Designing a nanobody against a Roseobacteraceae nuclear transport factor 2 family protein

Target sequence: MEQRTEVVYRYIRALNESDLNTISDLFSDTVVALDPVGTKRIDGRAALLEFFKNGPFTRSIHAELEGQVRLAGNSAAFAFIAHSDGKEMHIIDVFEFDEHNQIAKLLAYWSNANVVNLD

Starting nanobody (both chains are numbered sequentially): QVQLQESGGGLVQAGGSLRLSCAASGRTDSNYDMGWFRQAPGKEREFVAAVLFFNFNPYNADSVKGRFTISRDNAKNTVSLQMNSLKPEDTAVYYCAAMDAADFSEDNVAYWGQGTQVTVSS

Structure prediction before any mutation:
């Protein structure tokens, strides 16, 4: 339980530090990710690492948790704000954990409708 | 109105590489996700790859996964597709697309480029 909350904190830190090693440690080798939901799914740790390496980690993104991590069953749900290029994106993520407390499923809820722009 | 101009197509041997580029110009509302579709002779146009405007999340169709890498440069207003380990079945006209929504269907494409031919010979 507390361990799963720590996984969320480590994930947020990894986003802020562009830390592929931490991403690799946190996710199951059989992870399924939808980031965001509605896009093509990402299957497996190797594909997820390429996803971060070639996308989010090519940018300076600052992520901060918004409120508390919610734990239920084998899952954690949390909100955070991502900042980049003078814009902010409001995101809700859900992690589902396996029996080893690695992230087996990532569902990220965000879209261009959730961007707060500076005019 | 957004205008999209592709470049970098051509003839290449199987196993080779090409890099496609798409320059966006004109008046933009700024929040388009960008991507590539392709159409082989006698086939429906199909999704190849996309990259989101906000955090540059990249996506690939299963048929090109591990071989193609999409990238985006907002300062130059360009999107690029690095195509490695090319196969004859990659032969198609490749279209740059500006998209309203993240599901990457043709229905969400707001603007199309004119297309660039990629031909992979054995």
């Amino acid at each position: 339980m507390e361990q799963r909350t720590e996984v969320v904190y480590r994930y947020i830190r990894a986003l802020n530090e562009s830390d592929l090693n931490t991403i690799s440690d946190l996710f199951s080798d059989t992870v399924v990710a939808l980031d965001p939901v509605g896009t093509k799914r990402i299957d497996g740790r190797a594909a997820l690492l390429e996803f971060f390496k070639n996308g989010p980690f090519t940018r300076s993104i600052h992520a901060e948790l918004e409120g508390q991590v919610r734990l239920a069953g084998n899952s954690a749900a949390f909100a955070f704000i991502a900042h980049s290029d003078g814009k902010e994106m409001h995101i809700i993520d859900v992690f589902e954990f396996d029996e080893h407390n690695q992230i087996a499923k990532l569902l990220a809820y965000w879209s261009n409708a959730n961007v707060v722009n500076l005019d | 109105q957004v205008q999209l101009q592709e470049s970098g197509g051509g003839l290449v041997q199987a196993g080779g590489s090409l890099r496609l580029s798409c320059a966006a110009s004109g008046r933009t509302d700024s929040n388009y996700d960008m991507g590539w579709f392709r159409q082989a002779p006698g086939k429906e146009r199909e999704f190849v790859a996309a990259v989101l405007f906000f955090n540059f999340n990249p996506y690939n169709a299963d048929s090109v996964k591990g071989r193609f890498t999409i990238s985006r440069d907002n300062a130059k207003n360009t999107v690029s597709l690095q195509m490695n380990s090319l196969k004859p079945e990659d032969t198609a006209v490749y279209y740059c697309a500006a998209m309203d929504a993240a599901d990457f269907s043709e229905d969400n494409v707001a603007y199309w480029g004119q297309g660039t031919q990629v031909t992979v010979s054995s």

All structures and binding effects described here are inferred by computation, not observed in experiments.

Trial 1. Is binder phenylalanine 54 to tyrosine predicted to raise affinity, lower it or leave it unchanged? Result: Lower it, so the starting design stays. In CDR2, Phe54 rests against target Ala82, Lys87, Glu88 and Met89, and its backbone hydrogen-bonds to target Arg59. The variant cannot be placed reliably, but an added hydroxyl may suit this partly nonpolar site poorly.

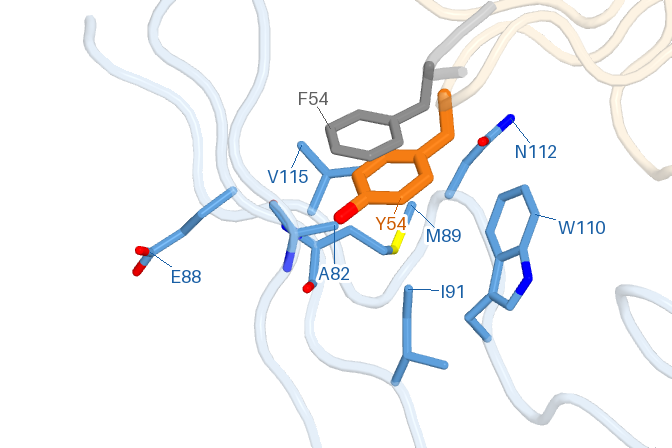
Phenylalanine 54 to tyrosine, overlaid on the earlier pose, with the old side chain gray, the new one orange and target residues including Ala82, Glu88 and Met89 blue. In every panel, a dashed line is a polar contact in that particular model; a bond that most other predictions lack is treated as absent in the text.

Trial 2. Do leucine 52 to tyrosine, phenylalanine 53 to tryptophan and phenylalanine 56 to glycine make a better binder? Result: No, predicted worse. In the starting CDR2, Leu52 touches target Pro36 and Trp110, Phe53 meets target Lys87, Asn112 and Val115, and Phe56 lies against target Gly55 and Arg59. The new contacts are uncertain, and no single substitution can be blamed.

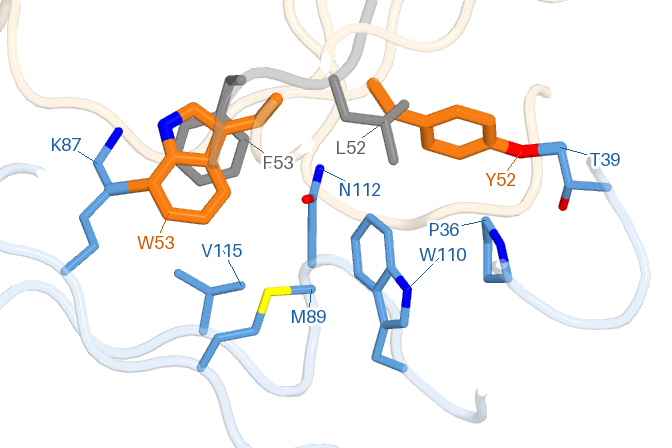
Phenylalanine 53 to tryptophan and leucine 52 to tyrosine, with target Pro36, Lys87 and Trp110.

Trial 3. Will the target be bound less tightly after phenylalanine 53 to alanine, alanine 102 to lysine and phenylalanine 104 to leucine? Result: Yes, weaker binding is predicted. In CDR3, Ala102 grazes target Gly38 and Thr39, and Phe104 leans on that threonine. Removing the rings at 53 and 104 may cost packing, but there is no dependable structure to check.

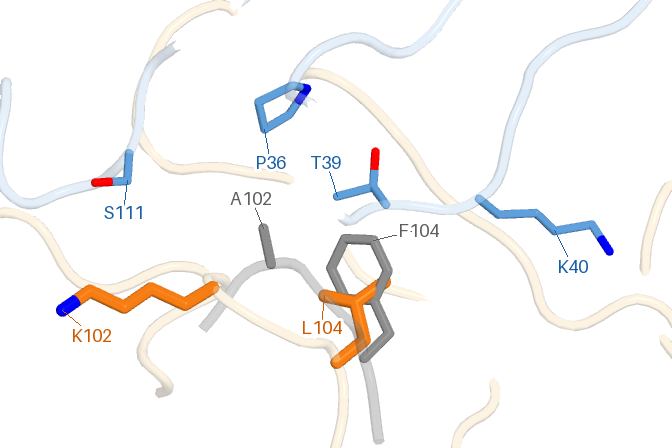
Alanine 102 to lysine and phenylalanine 104 to leucine, with target Pro36, Thr39 and Lys40.

Trial 4. Is alanine 102 to histidine affinity-enhancing, affinity-reducing or neutral? Result: Predicted neutral, and not kept. The larger ring settles against target Pro36 and Thr39. Binder Asn31 gains a hydrogen bond to target Lys87 and binder Phe53 reaches target Met89, but binder Asp33 loses its bond to target Asn112. These changes may cancel out.

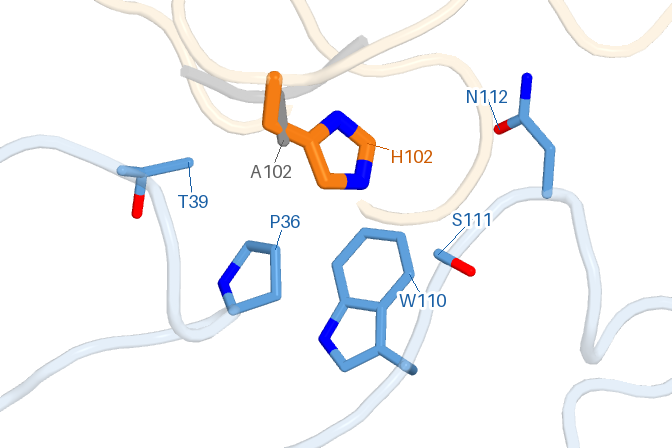
Alanine 102 to histidine, with target Pro36, Thr39 and Trp110.

Trial 5. Is the phenylalanine 56 to tyrosine variant the better binder? Result: No, predicted worse. The substitution adds a hydroxyl to the ring beside target Gly55 and Arg59. No trustworthy complex emerges, so the contacts leave the decline unexplained.

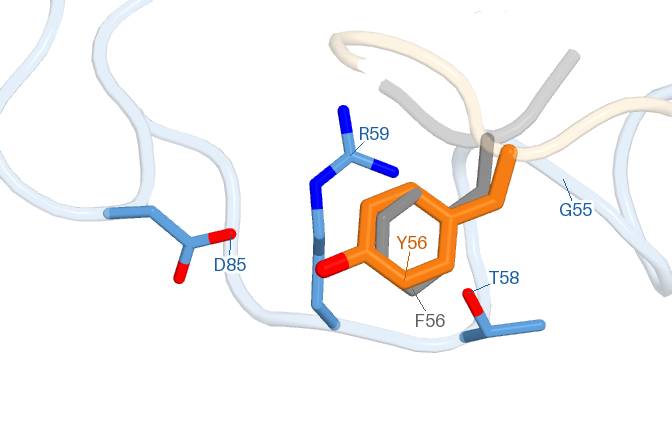
Phenylalanine 56 to tyrosine, with target Gly55, Thr58 and Arg59.

Trial 6. Will aspartate 33 to threonine loosen binding? Result: Yes, according to the prediction. Asp33 in CDR1 hydrogen-bonds to target Asn112. Threonine is shorter, branched and uncharged, so it may miss that partner, although the variant's placement is uncertain.

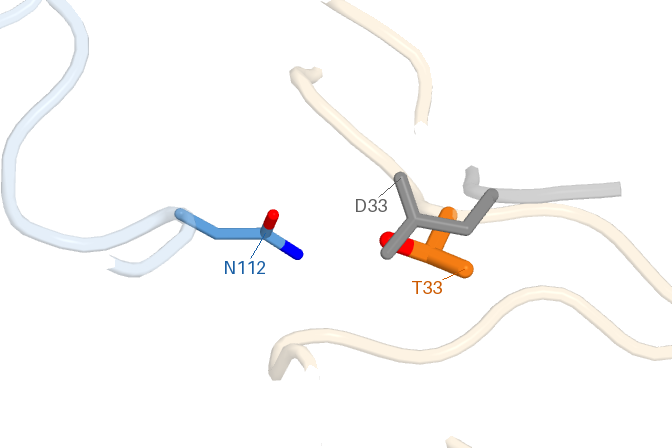
Aspartate 33 to threonine, with target Asn112.

Trial 7. How do leucine 52 to tyrosine, phenylalanine 54 to tyrosine and proline 58 to glutamate affect affinity? Result: They are predicted to reduce it. Glutamate puts a flexible, charged group where binder Pro58 meets target Phe51, Asn54 and Gly55. The new interface is unresolved. Tyr54 is unfavorable alone and may contribute here too.

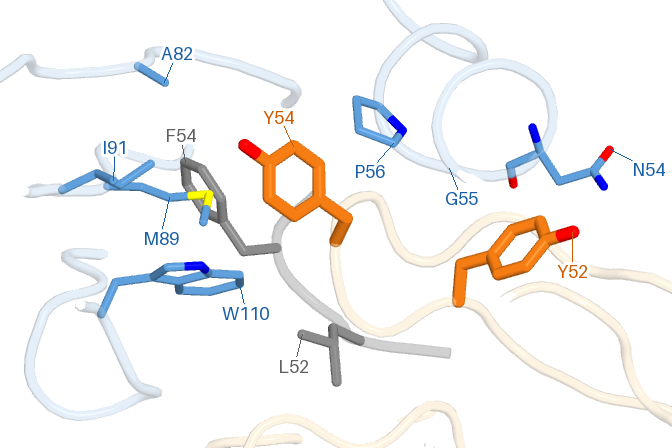
Phenylalanine 54 to tyrosine and leucine 52 to tyrosine, with target Ala82, Met89 and Trp110.

Trial 8. Does aspartate 103 to tyrosine give a better binder? Result: No, predicted worse. Asp103 in CDR3 only brushes target Gly38, and the variant has no reliable placement, so the contacts offer no explanation.

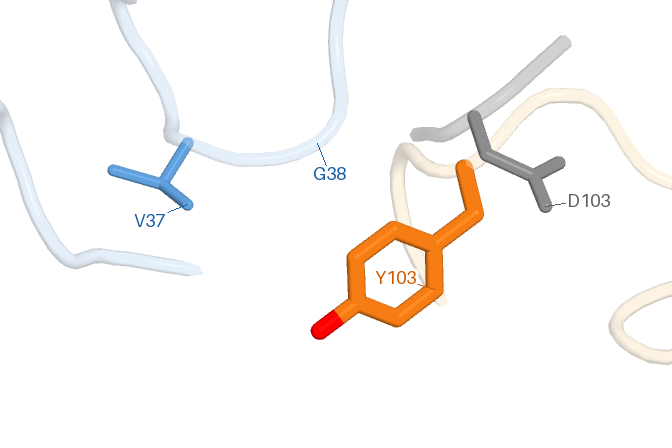
Aspartate 103 to tyrosine, with target Val37 and Gly38.

Trial 9. Will the target be held less tightly after phenylalanine 53 to asparagine, asparagine 55 to tryptophan and alanine 102 to histidine? Result: No, far tighter binding is predicted, and all three enter the best design so far. Where binder Asn55 touches only target Trp110, tryptophan also reaches target Pro56, Ile61, Ala82, Met89 and Ile91, apparently filling a hydrophobic pocket. Asn53 replaces ring packing with hydrogen bonds to target Lys87 and Asn112. His102 turns alanine's glancing contact into packing against target Pro36, Thr39 and Trp110. Elsewhere, binder Asn31 gains hydrogen bonds to target Lys87 and the Val115 backbone, while binder Asn57 and Tyr59 lose theirs to the backbone of target Asp35. His102 is neutral alone, which suggests the CDR2 changes matter, but their shares cannot be separated.

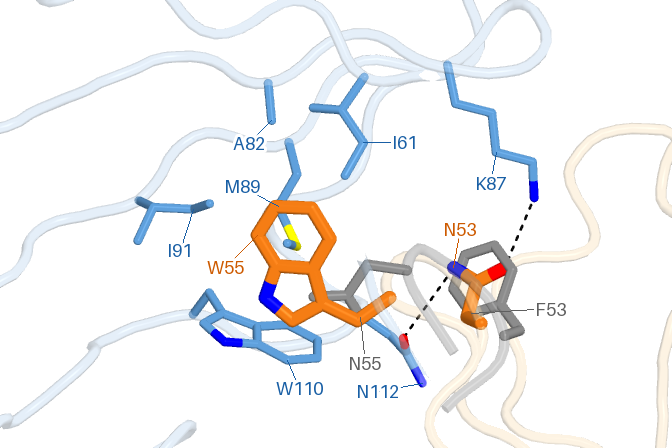
Asparagine 55 to tryptophan and phenylalanine 53 to asparagine, with target Ile61, Lys87, Met89, Trp110 and Asn112.

Trial 10. Does aspartate 103 to arginine enhance affinity, reduce it or do neither? Result: Predicted affinity rises, and Arg103 is carried forward. Neither residue keeps a lasting contact with the target, so contacts do not explain the gain. A positive charge might suit this acidic target from a distance.

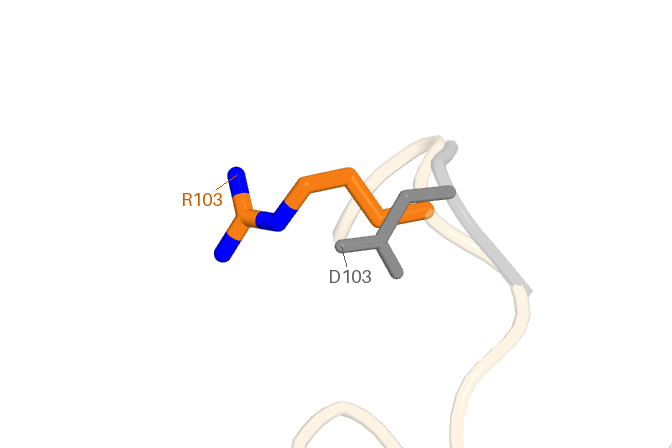
Aspartate 103 to arginine, with no target residue close enough to draw.

Trial 11. Does leucine 52 to tyrosine improve on the best design so far? Result: Yes, it is predicted to bind better and is kept. Leu52 by now touches only target Trp110, whereas tyrosine also reaches target Pro36, and binder Asn57 gains contact with target Gly55. A broad aromatic ring probably suits the proline and tryptophan surfaces. Its presence in trials 2 and 7 shows that a losing combination can contain a substitution useful in another setting.

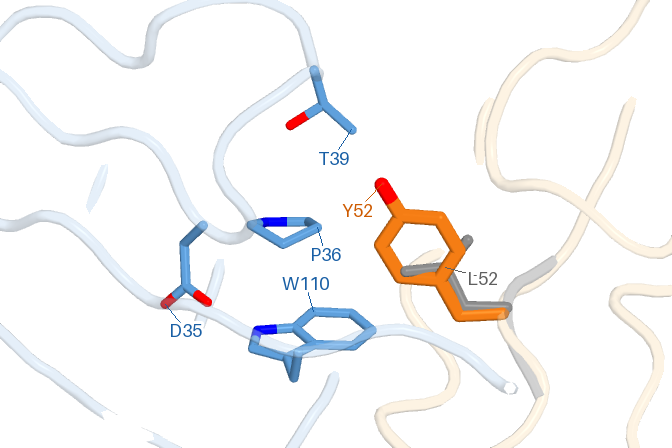
Leucine 52 to tyrosine, with target Pro36 and Trp110.

Trial 12. Will binding weaken after phenylalanine 56 to glycine? Result: No, it is predicted to be about as tight, and Phe56 stays. Glycine gives up the ring's packing against target Arg59 and only skims that region. The backbone of binder Phe54 gains a hydrogen bond to the same arginine, which may compensate.

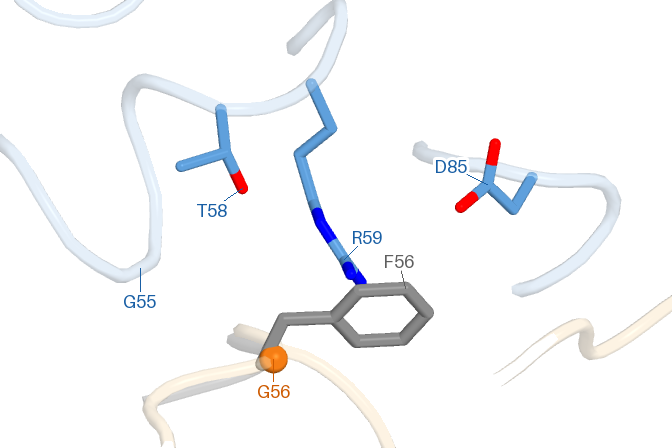
Phenylalanine 56 to glycine, with target Gly55, Thr58 and Arg59.

Trial 13. Is tyrosine 52 to glutamine favorable, unfavorable or neutral for affinity? Result: Predicted unfavorable, so Tyr52 stays. Glutamine loses target Pro36 and scarcely reaches target Trp110. Binder Asn31 gains a backbone hydrogen bond to target Asn112, but this apparently cannot replace the aromatic packing.

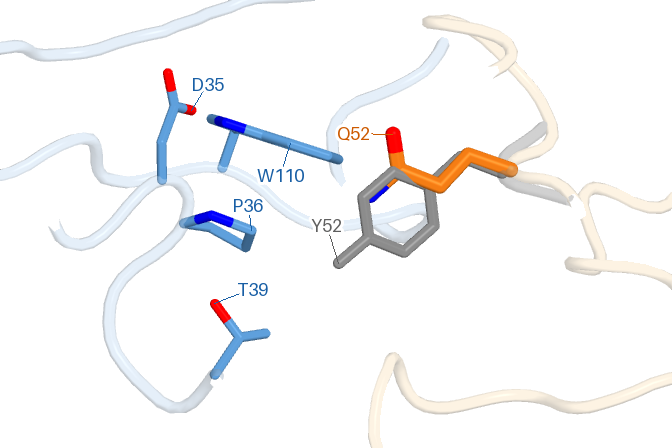
Tyrosine 52 to glutamine, with target Pro36 and Trp110.

Trial 14. Is the glutamate 106 to alanine variant the better binder? Result: No, predicted comparable, so Glu106 stays. Neither side chain at this CDR3 position consistently touches the target. Removing a negative charge thus does not seem to help everywhere.

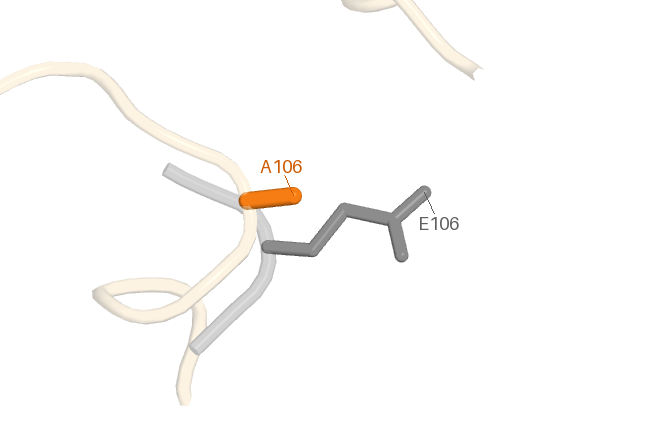
Glutamate 106 to alanine, with no target residue close enough to draw.

Trial 15. Will the target be bound less tightly after aspartate 33 to glutamine? Result: Yes, far weaker binding is predicted, and Asp33 stays. The variant cannot be positioned with confidence. Since threonine also fares worse, the hydrogen bond to target Asn112 may depend on aspartate's length or charge.

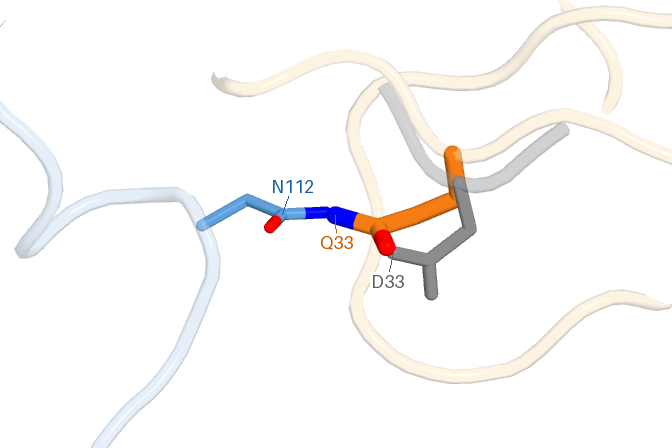
Aspartate 33 to glutamine, overlaid on the earlier pose, with target Asn112.

Trial 16. What do tyrosine 52 to glutamine, proline 58 to lysine and histidine 102 to serine do to affinity? Result: A large drop is predicted, and none is kept. Gln52 retains target Trp110 but loses Pro36, and Lys58 gives up proline's contact with target Asn54. Ser102 merely brushes target Thr39, where histidine rests on target Pro36 and Trp110. Lost packing around that target proline is a plausible cause, though the substitutions act together.

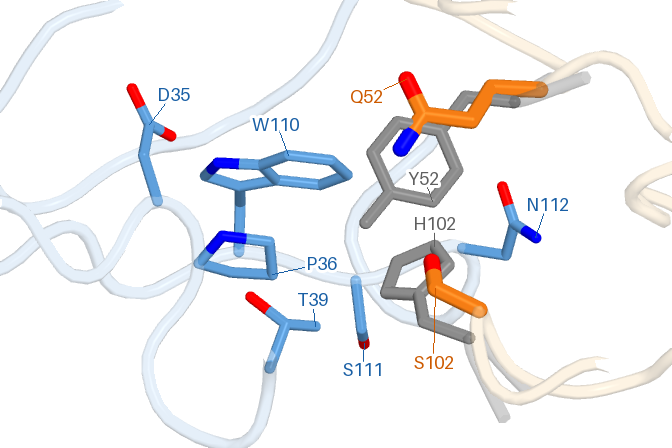
Histidine 102 to serine and tyrosine 52 to glutamine, with target Pro36, Thr39 and Trp110.

The best design overall comes from trial 11 and carries Tyr52, Asn53, Trp55, His102 and Arg103. It is predicted to bind far better than the starting nanobody, with a confidently modelled interface.

Final sequence: QVQLQESGGGLVQAGGSLRLSCAASGRTDSNYDMGWFRQAPGKEREFVAAVYNFWFNPYNADSVKGRFTISRDNAKNTVSLQMNSLKPEDTAVYYCAAMDAHRFSEDNVAYWGQGTQVTVSS

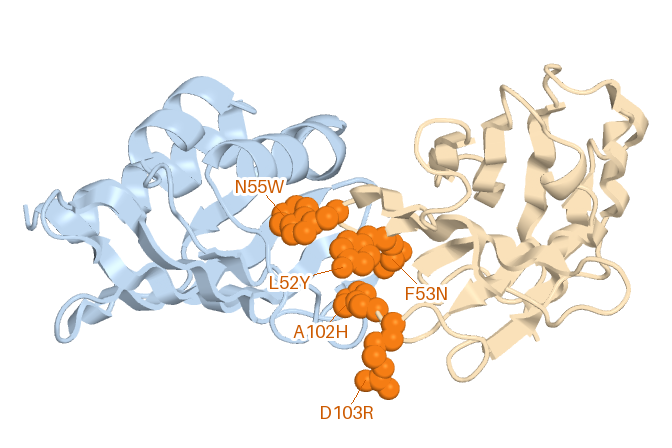
The final complex, with the target pale blue, the binder pale orange and side chains that differ from the start as orange spheres.

The predictions favor an interface centered on CDR2. Tryptophan at binder position 55 occupies the hydrophobic pocket around target Ile61, Met89, Ile91 and Trp110, while phenylalanine at 54 covers the target strands bearing Ala82 and Met89. Rings at binder positions 52 and 102, here tyrosine and histidine, lie against target Pro36 and Trp110, with the clearest evidence for tyrosine. Short polar side chains, binder Asn31, Asp33 and Asn53, supply hydrogen bonds to the patch formed by target Lys87 and Asn112. Arginine is favored at binder position 103 despite making no lasting contact, while 56 tolerates glycine and 106 tolerates alanine.

In the binder, the predictions argue against tyrosine at 54, 56 or 103, glutamine at 52, and threonine or glutamine at 33. Charged replacements for Pro58 appear only in losing combinations, so the case against them is less certain.